# Redesigning an antibody against a DUF5615 family PIN-like protein

The target is a DUF5615 family PIN-like protein from Truepera sp.

Target sequence: MKFLTDEHIPPALLRGLLRERPKLDIAEVRKAGLVGKPDPLILERAAAEGRILITRDVSTMPDYAYARVKAGLPMPGVFIWRRKASIGEVLASLLLITAVSQEEEWDQQVIYVPLD

Starting Fv, with heavy (HC) and light (LC) chains each numbered sequentially: VH: DVQLQESGPSLVKPSQTLSLTCSVTGDSIIYDDWSWIRKFPGNRLEYMGYVSHKGKAEYNPSLKSRISITRDTSKNQYYLDLNSVTTEDTATYYCANNKHFYWGQGTLVTVSA VL: DIVLTQSPATLSVTPGNSVSLSCRASQSINNNLHWYQQKSHESPRLLIKYADDLESGIPSRFSGSGSGTDFTLSINSVETEDFGMYFCQQDSEDLWTFGGGTKLEIK

Folding the sequences together gives this model.
Amino acid sequence: MKFLTDEHIPPALLRGLLRERPKLDIAEVRKAGLVGKPDPLILERAAAEGRILITRDVSTMPDYAYARVKAGLPMPGVFIWRRKASIGEVLASLLLITAVSQEEEWDQQVIYVPLD
Amino acid sequence: DVQLQESGPSLVKPSQTLSLTCSVTGDSIIYDDWSWIRKFPGNRLEYMGYVSHKGKAEYNPSLKSRISITRDTSKNQYYLDLNSVTTEDTATYYCANNKHFYWGQGTLVTVSA
Amino acid sequence: DIVLTQSPATLSVTPGNSVSLSCRASQSINNNLHWYQQKSHESPRLLIKYADDLESGIPSRFSGSGSGTDFTLSINSVETEDFGMYFCQQDSEDLWTFGGGTKLEIK
């Protein structure tokens, strides 16, 4: 399962994920020269690299992700950090997802983490 | 990278409408939500409201009866209109990007007879 | 409405010393708390996002901590360029609110 994290995802989340799942392939907007880029460019990069996007952008990212789906464009998945969730809750939810699901299950999906 | 620039009158008379423009360069305004904030004398900041990426606005309830925030995507600009101003509306006005926390340089508007 | 209370209102410090600035929220905002520096006649500059995430390009002497209602901005070994106003801001809801600010000044 391959991820892209947006510029607002804390490094502590990535460290927690990699501690439990060392082989996860996680790219970061901060390291890819994408800081400050608009949502469509972030989604395009995630699609080009086959990555599920993890984001804190609850306001605009869902709409642009759905717009890609409606246009028939690739969208490997978007996981949105719920505004009220702690890092521990998000980490636990993501670890569960990586343990019990296949990457393809999230294709064209926008979900909120932690899962209900 | 994205830059924001406020423009408009520096002096407005009481009871008039204060109208400001934020010009955005480096990216299109359709991708984000865009705010107006003001700083009063004495360094108090007040969030005035925003216009969303869908073109809808939400306002601070204290201003809702006299504020309008709109955009023109063809000019890559968004606007503040504040009706029926008084001397208490004298402040430095900032435009800001909600996603990346970029701010304009600010423009001082004085409301005086 | 979420009220942010900053203290102290003014903090005098000799360069080289360390300081801590407080921001307290009237209700839990989890980690949706951001810190800005503003010098005279400048726009606010983002220092810390989401309570403890240092913004790129900000010196490592700045750090943030806290969650829920109590938040702290720390400056280790204050430099002369650090004097000015510091504001906290929350975005746990669509409409932002700001703290009243702390003025950091030379002792």
């Amino acid at each position: 399962m391959k991820f892209l994290t947006d510029e607002h995802i804390p490094p502590a989340l990535l460290r927690g994920l990699l501690r439990e799942r060392p082989k996860l392939d996680i790219a970061e907007v901060r390291k890819a020269g994408l800081v400050g880029k608009p949502d469509p460019l972030i989604l395009e990069r995630a699609a080009a690299e086959g990555r599920i996007l993890i984001t804190r952008d609850v306001s605009t990212m869902p709409d642009y992700a759905y717009a890609r789906v409606k246009a028939g464009l690739p969208m490997p998945g978007v996981f949105i950090w719920r505004r009220k969730a702690s890092i521990g809750e998000v980490l636990a939810s993501l670890l569960l997802i990586t343990a019990v699901s296949q990457e393809e299950e999230w294709d064209q999906q926008v979900i909120y983490v932690p899962l209900d | 990278d994205v830059q924001l620039q406020e423009s408009g009158p520096s002096l407005v008379k009481p009871s008039q409408t204060l109208s400001l423009t934020c010009s955005v360069t480096g990216d299109s305004i359709i991708y984000d939500d865009w705010s107006w904030i003001r700083k009063f004398p004495g360094n108090r900041l007040e969030y005035m409201g925003y216009v969303s990426h869908k073109g809808k606005a939400e306002y601070n309830p204290s201003l809702k009866s006299r504020i309008s925030i709109t955009r023109d995507t063809s000019k890559n600009q968004y606007y503040l209109d504040l009706n029926s101003v008084t001397t208490e509306d004298t402040a430095t006005y900032y435009c800001a990007n909600n996603k990346h926390f970029y701010w304009g340089q600010g423009t001082l508007v004085t409301v005086s007879a | 409405d979420i009220v942010l209370t900053q203290s102290p209102a003014t903090l005098s410090v000799t360069p080289g010393n360390s300081v801590s600035l407080s921001c307290r929220a009237s209700q839990s905002i989890n980690n949706n708390l951001h810190w800005y520096q503003q010098k005279s006649h400048e726009s606010p500059r983002l220092l810390i996002k989401y309570a403890d995430d240092l913004e790129s390009g900000i010196p490592s002497r700045f750090s943030g901590s806290g969650s829920g209602t109590d938040f702290t901005l720390s400056i280790n070994s204050v430099e002369t360029e650090d004097f000015g106003m510091y504001f906290c801001q929350q975005d746990s809801e669509d409409l932002w609110t700001f703290g009243g600010g702390t003025k950091l000044e030379i002792k």

All structures and outcomes here are computed predictions, not laboratory measurements.

## 1. HC p.Tyr31Arg

In the starting design, our first template, HC Tyr31 in CDR-H1 rests against target Pro38, Pro40 and Tyr64. With arginine here, would you expect stronger or weaker binding?

Result: Weaker, by prediction. Arginine keeps Pro40 and Tyr64 and hydrogen-bonds to the latter through backbone, but loses Pro38. A flat aromatic ring probably suits this patch of rings better than a flexible, charged chain.

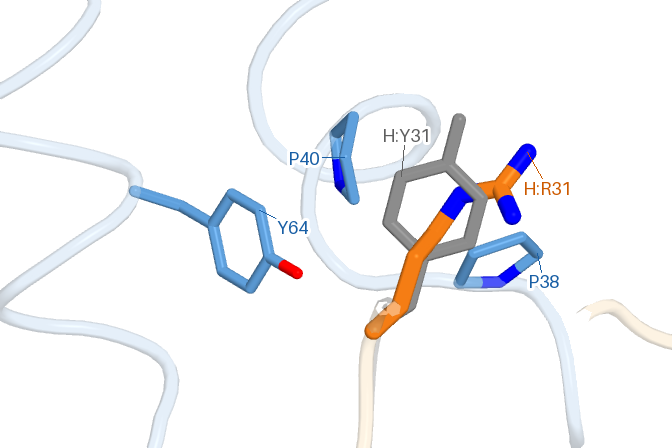
HC p.Tyr31Arg beside target Pro38, Pro40 and Tyr64, with the old side chain gray, the new one orange and target residues blue. These views use one predicted model apiece and draw its polar contacts as dashes; some don't hold up in repeat predictions, and the text doesn't count them.

## 2. LC p.Asn31Asp

LC Asn31 in CDR-L1 hydrogen-bonds to target Arg56. We want a binder at least as good as the template. Does aspartate clear that bar?

Result: Yes, and it is predicted to surpass it. The hydrogen bond becomes a salt bridge. Aspartate has nearly the same shape as asparagine, so it likely adds attraction to the arginine without disturbing the fit. This becomes the template.

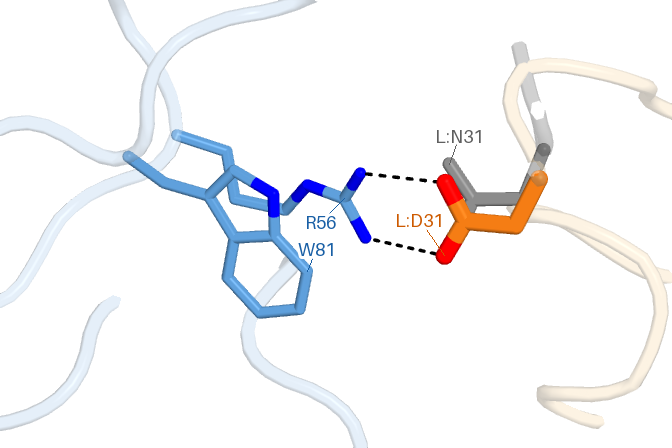
LC p.Asn31Asp with target Arg56 and Trp81.

## 3. HC p.Asp27Glu, p.Tyr31His and p.His53Leu

HC Asp27 touches target Pro38, and HC Tyr31 covers the proline-tyrosine patch. HC His53 lies against target Thr60 and Asp63, hydrogen-bonding to the latter. True or false: this variant and the template bind about equally?

Result: False; predicted binding is far worse. No reliable pose emerges, so there are no new contacts to read. Leucine cannot make histidine's side-chain hydrogen bond, but any of the replacements could be responsible.

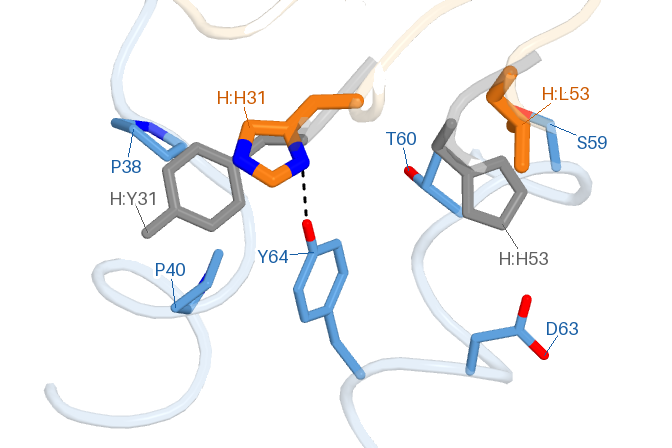
HC p.Tyr31His and p.His53Leu with target Pro38, Pro40, Thr60, Asp63 and Tyr64.

## 4. LC p.Asp31Trp

LC Asp31 forms the salt bridge with target Arg56. Would tryptophan make a stronger or weaker binder?

Result: Much weaker, the model predicts, and it cannot place the antibody with confidence. Tryptophan removes the negative charge and adds considerable bulk, either of which could plausibly upset this site.

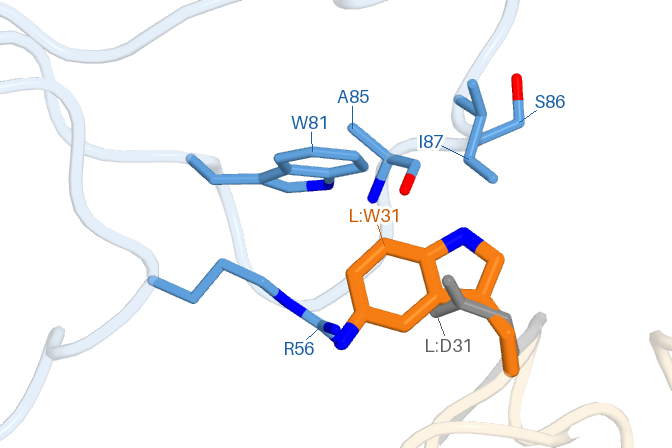
LC p.Asp31Trp with target Arg56, Trp81, Ser86 and Ile87.

## 5. HC p.Ile30Met, HC p.Tyr31Thr and LC p.Glu93Gln

HC Ile30 makes a backbone hydrogen bond to target Tyr64, next to the HC Tyr31 ring. LC Glu93 pairs with target Lys84. Is this variant at least as good as the template?

Result: No, it is predicted to fall far short. Met30 keeps the backbone bond, but Thr31 misses Pro40, and Gln93 trades the salt bridge for a backbone hydrogen bond to target Arg83. HC His53 gains a bond to the target's Ser59 backbone. The lost packing and charge pair may both matter.

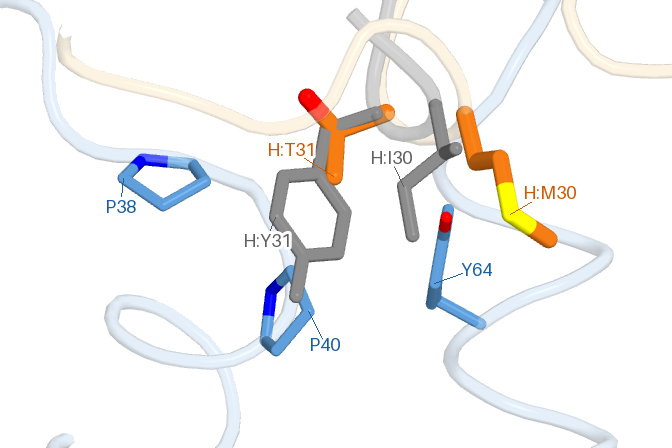
HC p.Tyr31Thr and p.Ile30Met with target Pro38, Pro40 and Tyr64.

## 6. HC p.Ile30Thr, HC p.Tyr31Leu and LC p.Asn32Val

The same HC pair, facing target Tyr64 and the prolines, changes along with LC Asn32, which hydrogen-bonds to the target's Arg83 backbone. The claim is that binding stays about equal. Does it hold?

Result: No; the variant is predicted to bind worse. Thr30 and Leu31 preserve their predecessors' contacts, but Val32 only grazes target Arg56 and Arg83, and LC Lys49 loses hold of target His8. The missing polar contacts are plausible causes, though no replacement is tested alone.

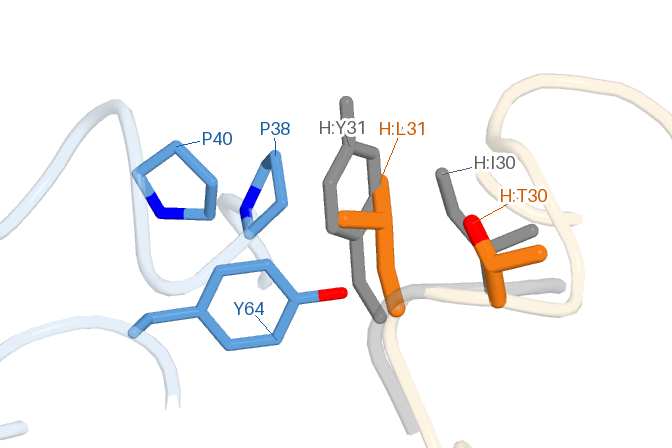
HC p.Tyr31Leu and p.Ile30Thr with target Pro38, Pro40 and Tyr64.

## 7. LC p.Asp53Tyr

LC Asp53 in CDR-L2 forms a salt bridge with target Arg30. Would you call the tyrosine variant stronger or weaker?

Result: Stronger, in the prediction. Tyrosine gives up the bridge but lies along target His8, Ile9, Pro10 and Pro11 and hydrogen-bonds to the Glu7 backbone. LC Lys49 also no longer sits close to the like-charged target Arg30. Covering this stretch seems worth more than the charge pair, and Tyr53 joins the template.

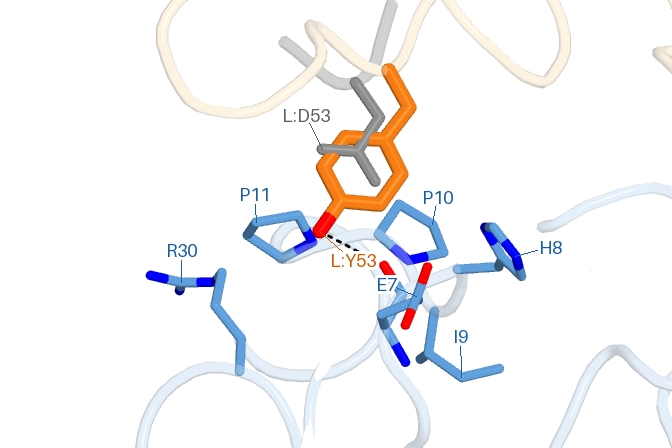
LC p.Asp53Tyr with target Glu7 through Pro11 and Arg30.

## 8. HC p.Asp27Glu, HC p.Lys99Gln and LC p.Lys49Tyr

HC Asp27 touches target Pro38. HC Lys99 in CDR-H3 bridges target Asp39 and Asp57 and hydrogen-bonds to Thr60 and His8. The framework residue LC Lys49 bonds to target His8 and the Glu7 backbone. Does the variant at least match the template?

Result: No, it is predicted to be far worse, with no dependable pose. Neutral glutamine cannot form salt bridges with the aspartates, making it a natural suspect, but the other replacements may share the blame.

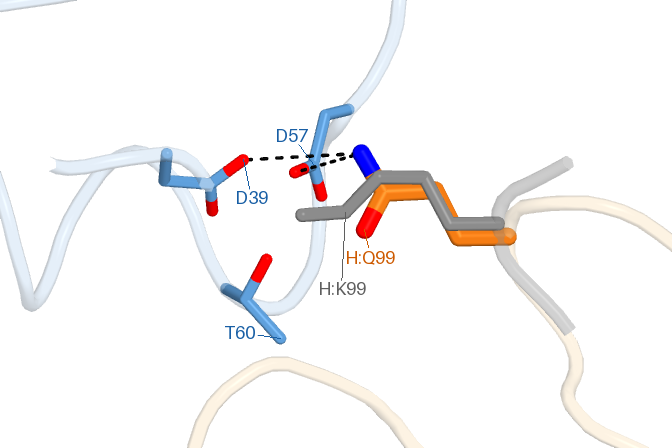
HC p.Lys99Gln with target Asp39, Asp57 and Thr60.

## 9. LC p.Tyr53Arg

LC Tyr53 covers target His8 through Pro11 and bonds to the Glu7 backbone. True or false: arginine serves about equally well?

Result: False; computed binding is far worse. Arginine bonds to the Glu7 and Ile9 backbones but packs only against Pro11. HC His100, HC Phe101 and LC Lys49 also lose contacts, although LC Glu93 gains a bridge to target Lys84. Losing the ring probably hurts, as may a positive charge near target Arg30.

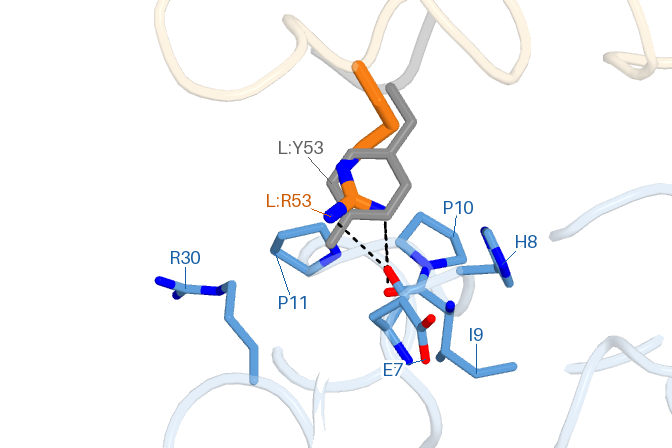
LC p.Tyr53Arg with target Glu7 through Pro11 and Arg30.

## 10. LC p.Asn30Glu, p.Leu54Pro and p.Ser92Leu

LC Asn30 touches target Lys84 and bonds to its backbone. LC Ser92 makes a backbone hydrogen bond to target Arg83, while LC Leu54 has no lasting contact. Is the combination stronger or weaker?

Result: Stronger, as modelled. Glu30 loses the hydrogen bond but spreads along Lys84, Ala85 and Ser86. Leu92 keeps its backbone bond and leans on Arg83 and Lys84, whose long side chains offer nonpolar surface. Pro54 makes no steady contact, and LC Tyr53 slips off target Ile9. Broader packing may explain the gain, though credit cannot be divided. All three enter the template.

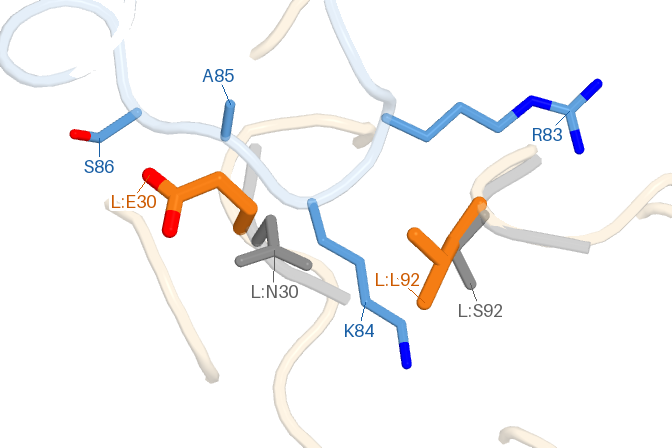
LC p.Asn30Glu and p.Ser92Leu with target Arg83, Lys84, Ala85 and Ser86.

## 11. HC p.Lys54Arg, HC p.Tyr102Trp and LC p.Leu92Glu

HC Lys54 pairs with target Asp63, HC Tyr102 brushes target Val35 and Gly36, and LC Leu92 rests on target Arg83 and Lys84. Is the variant at least the template's equal?

Result: Yes, it is a predicted match. Arg54 keeps the salt bridge, Trp102 settles against Gly36, and Glu92 exchanges packing for a bridge to Lys84. These may be even trades or offsetting effects. The template stays.

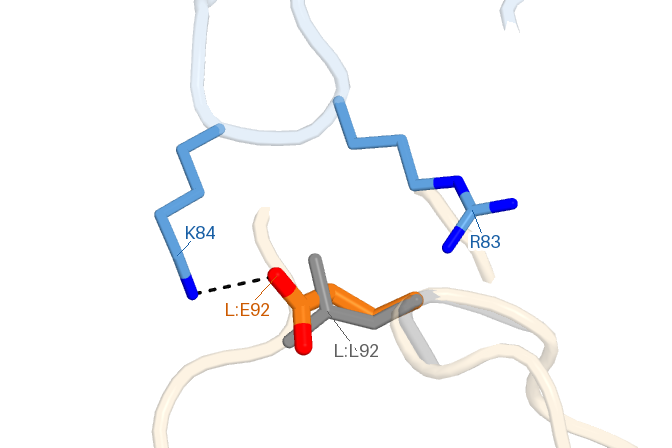
LC p.Leu92Glu with target Arg83 and Lys84.

## 12. HC p.Tyr31Arg, HC p.Lys99Arg and LC p.Asp31Leu

HC Tyr31 covers the proline-tyrosine patch, HC Lys99 engages target Asp39, Asp57 and Thr60, and LC Asp31 pairs with target Arg56. True or false: binding is about unchanged?

Result: False; it is predicted to be far worse. Arg99 keeps the salt bridges but loses the Thr60 bond. HC Arg31 again misses Pro38, HC Ile30 loses its bond to target Tyr64, and LC Leu31 hardly reaches Arg56. The loss of that charge pair likely compounds the harm seen with Arg31 alone.

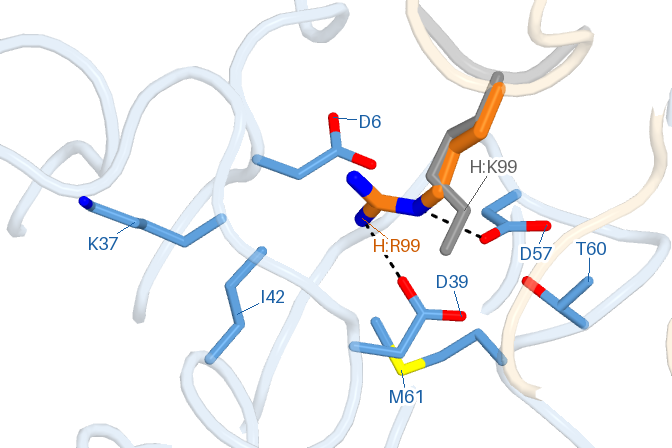
HC p.Lys99Arg with target Asp39, Asp57, Thr60 and their neighbors.

## 13. HC p.Lys56Ser

HC Lys56 in CDR-H2 has no persistent target contact. Would serine strengthen or weaken binding?

Result: Neither; the prediction is comparable to before. Serine also stays clear of the target, which probably explains the indifference. The template keeps lysine.

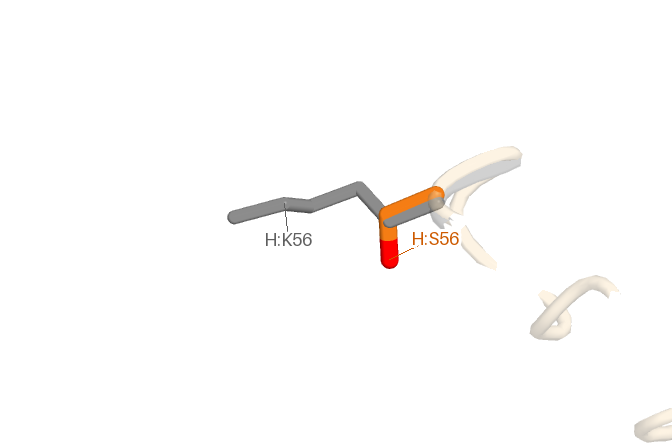
HC p.Lys56Ser, with no target residue near enough to show.

## 14. HC p.Asp33Ile, LC p.Asp31Phe and LC p.Tyr50Phe

HC Asp33 hydrogen-bonds to target Ser59, LC Asp31 bridges target Arg56, and LC Tyr50 lies against target His8 and Arg56. Does this variant meet the template's standard?

Result: No, its predicted binding is far poorer. Phe50 keeps the packing, but Ile33 and Phe31 exchange their polar interactions for contact with target Thr60 and Ser86, respectively. New contacts elsewhere, including LC Tyr53 with target Arg30, do not compensate. Losing the Arg56 bridge is again a likely contributor.

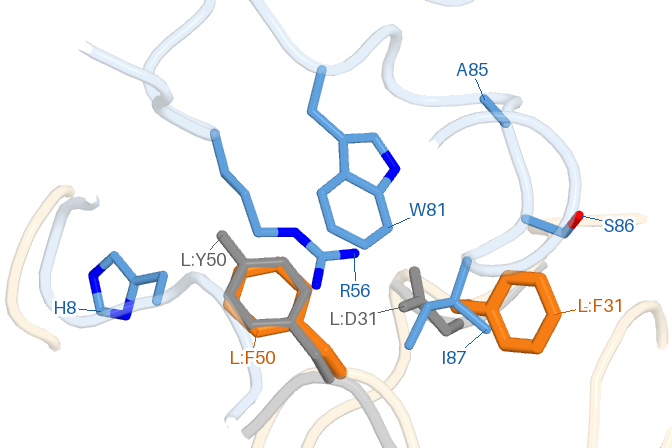
LC p.Tyr50Phe and p.Asp31Phe with target His8, Arg56, Trp81 and Ser86.

## 15. HC p.Glu58Asp

HC Glu58 in CDR-H2 makes no steady contact with the target. True or false: the aspartate variant binds about equally?

Result: True, according to the model. The shorter side chain keeps the charge and likewise has no lasting partner, so little would be expected to change. The template stands.

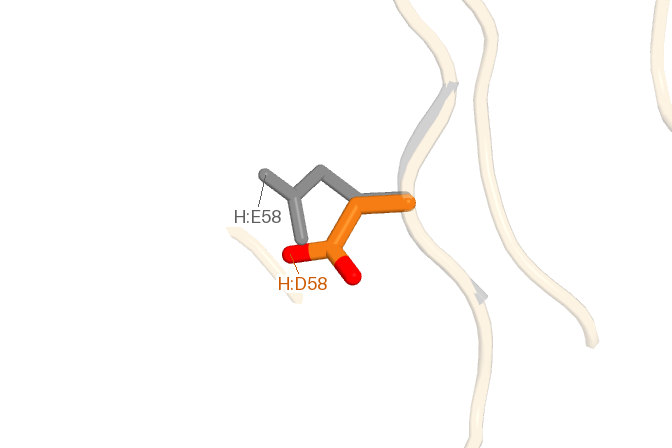
HC p.Glu58Asp, with no target residue within drawing range.

## What this target wants

The best design is the template from trial 10, carrying LC p.Asn30Glu, p.Asn31Asp, p.Asp53Tyr, p.Leu54Pro and p.Ser92Leu. It has a confidently modelled interface and is predicted to bind far better than the start.

Final sequence: VH: DVQLQESGPSLVKPSQTLSLTCSVTGDSIIYDDWSWIRKFPGNRLEYMGYVSHKGKAEYNPSLKSRISITRDTSKNQYYLDLNSVTTEDTATYYCANNKHFYWGQGTLVTVSA VL: DIVLTQSPATLSVTPGNSVSLSCRASQSIEDNLHWYQQKSHESPRLLIKYADYPESGIPSRFSGSGSGTDFTLSINSVETEDFGMYFCQQDLEDLWTFGGGTKLEIK

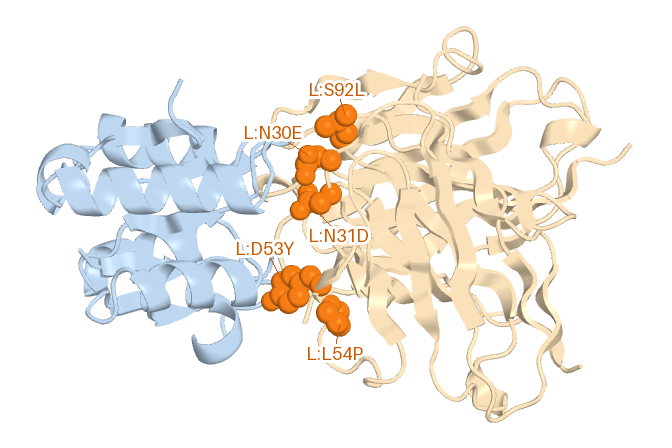
The final complex, with the target pale blue, the binder pale orange and side chains that differ from the start as orange spheres.

The predictions most clearly favor a small acid at LC 31 facing target Arg56, and tyrosines at LC 53 and HC 31 covering the target's His8-to-Pro11 stretch and its Pro38, Pro40 and Tyr64 patch.

With less certainty, since the replacements came in groups, they favor LC Glu30 and Leu92 along target Arg83 through Ser86. They also support keeping a positive charge at HC 99 for target Asp39 and Asp57 and at HC 54 for Asp63, along with the hydrogen bonds of HC Asp33, HC His53, LC Asn32 and LC Lys49.

They argue against hydrophobic side chains at LC 31 and against arginine in place of either key tyrosine. Changes at HC 56 and 58, away from the target, bring no predicted gain.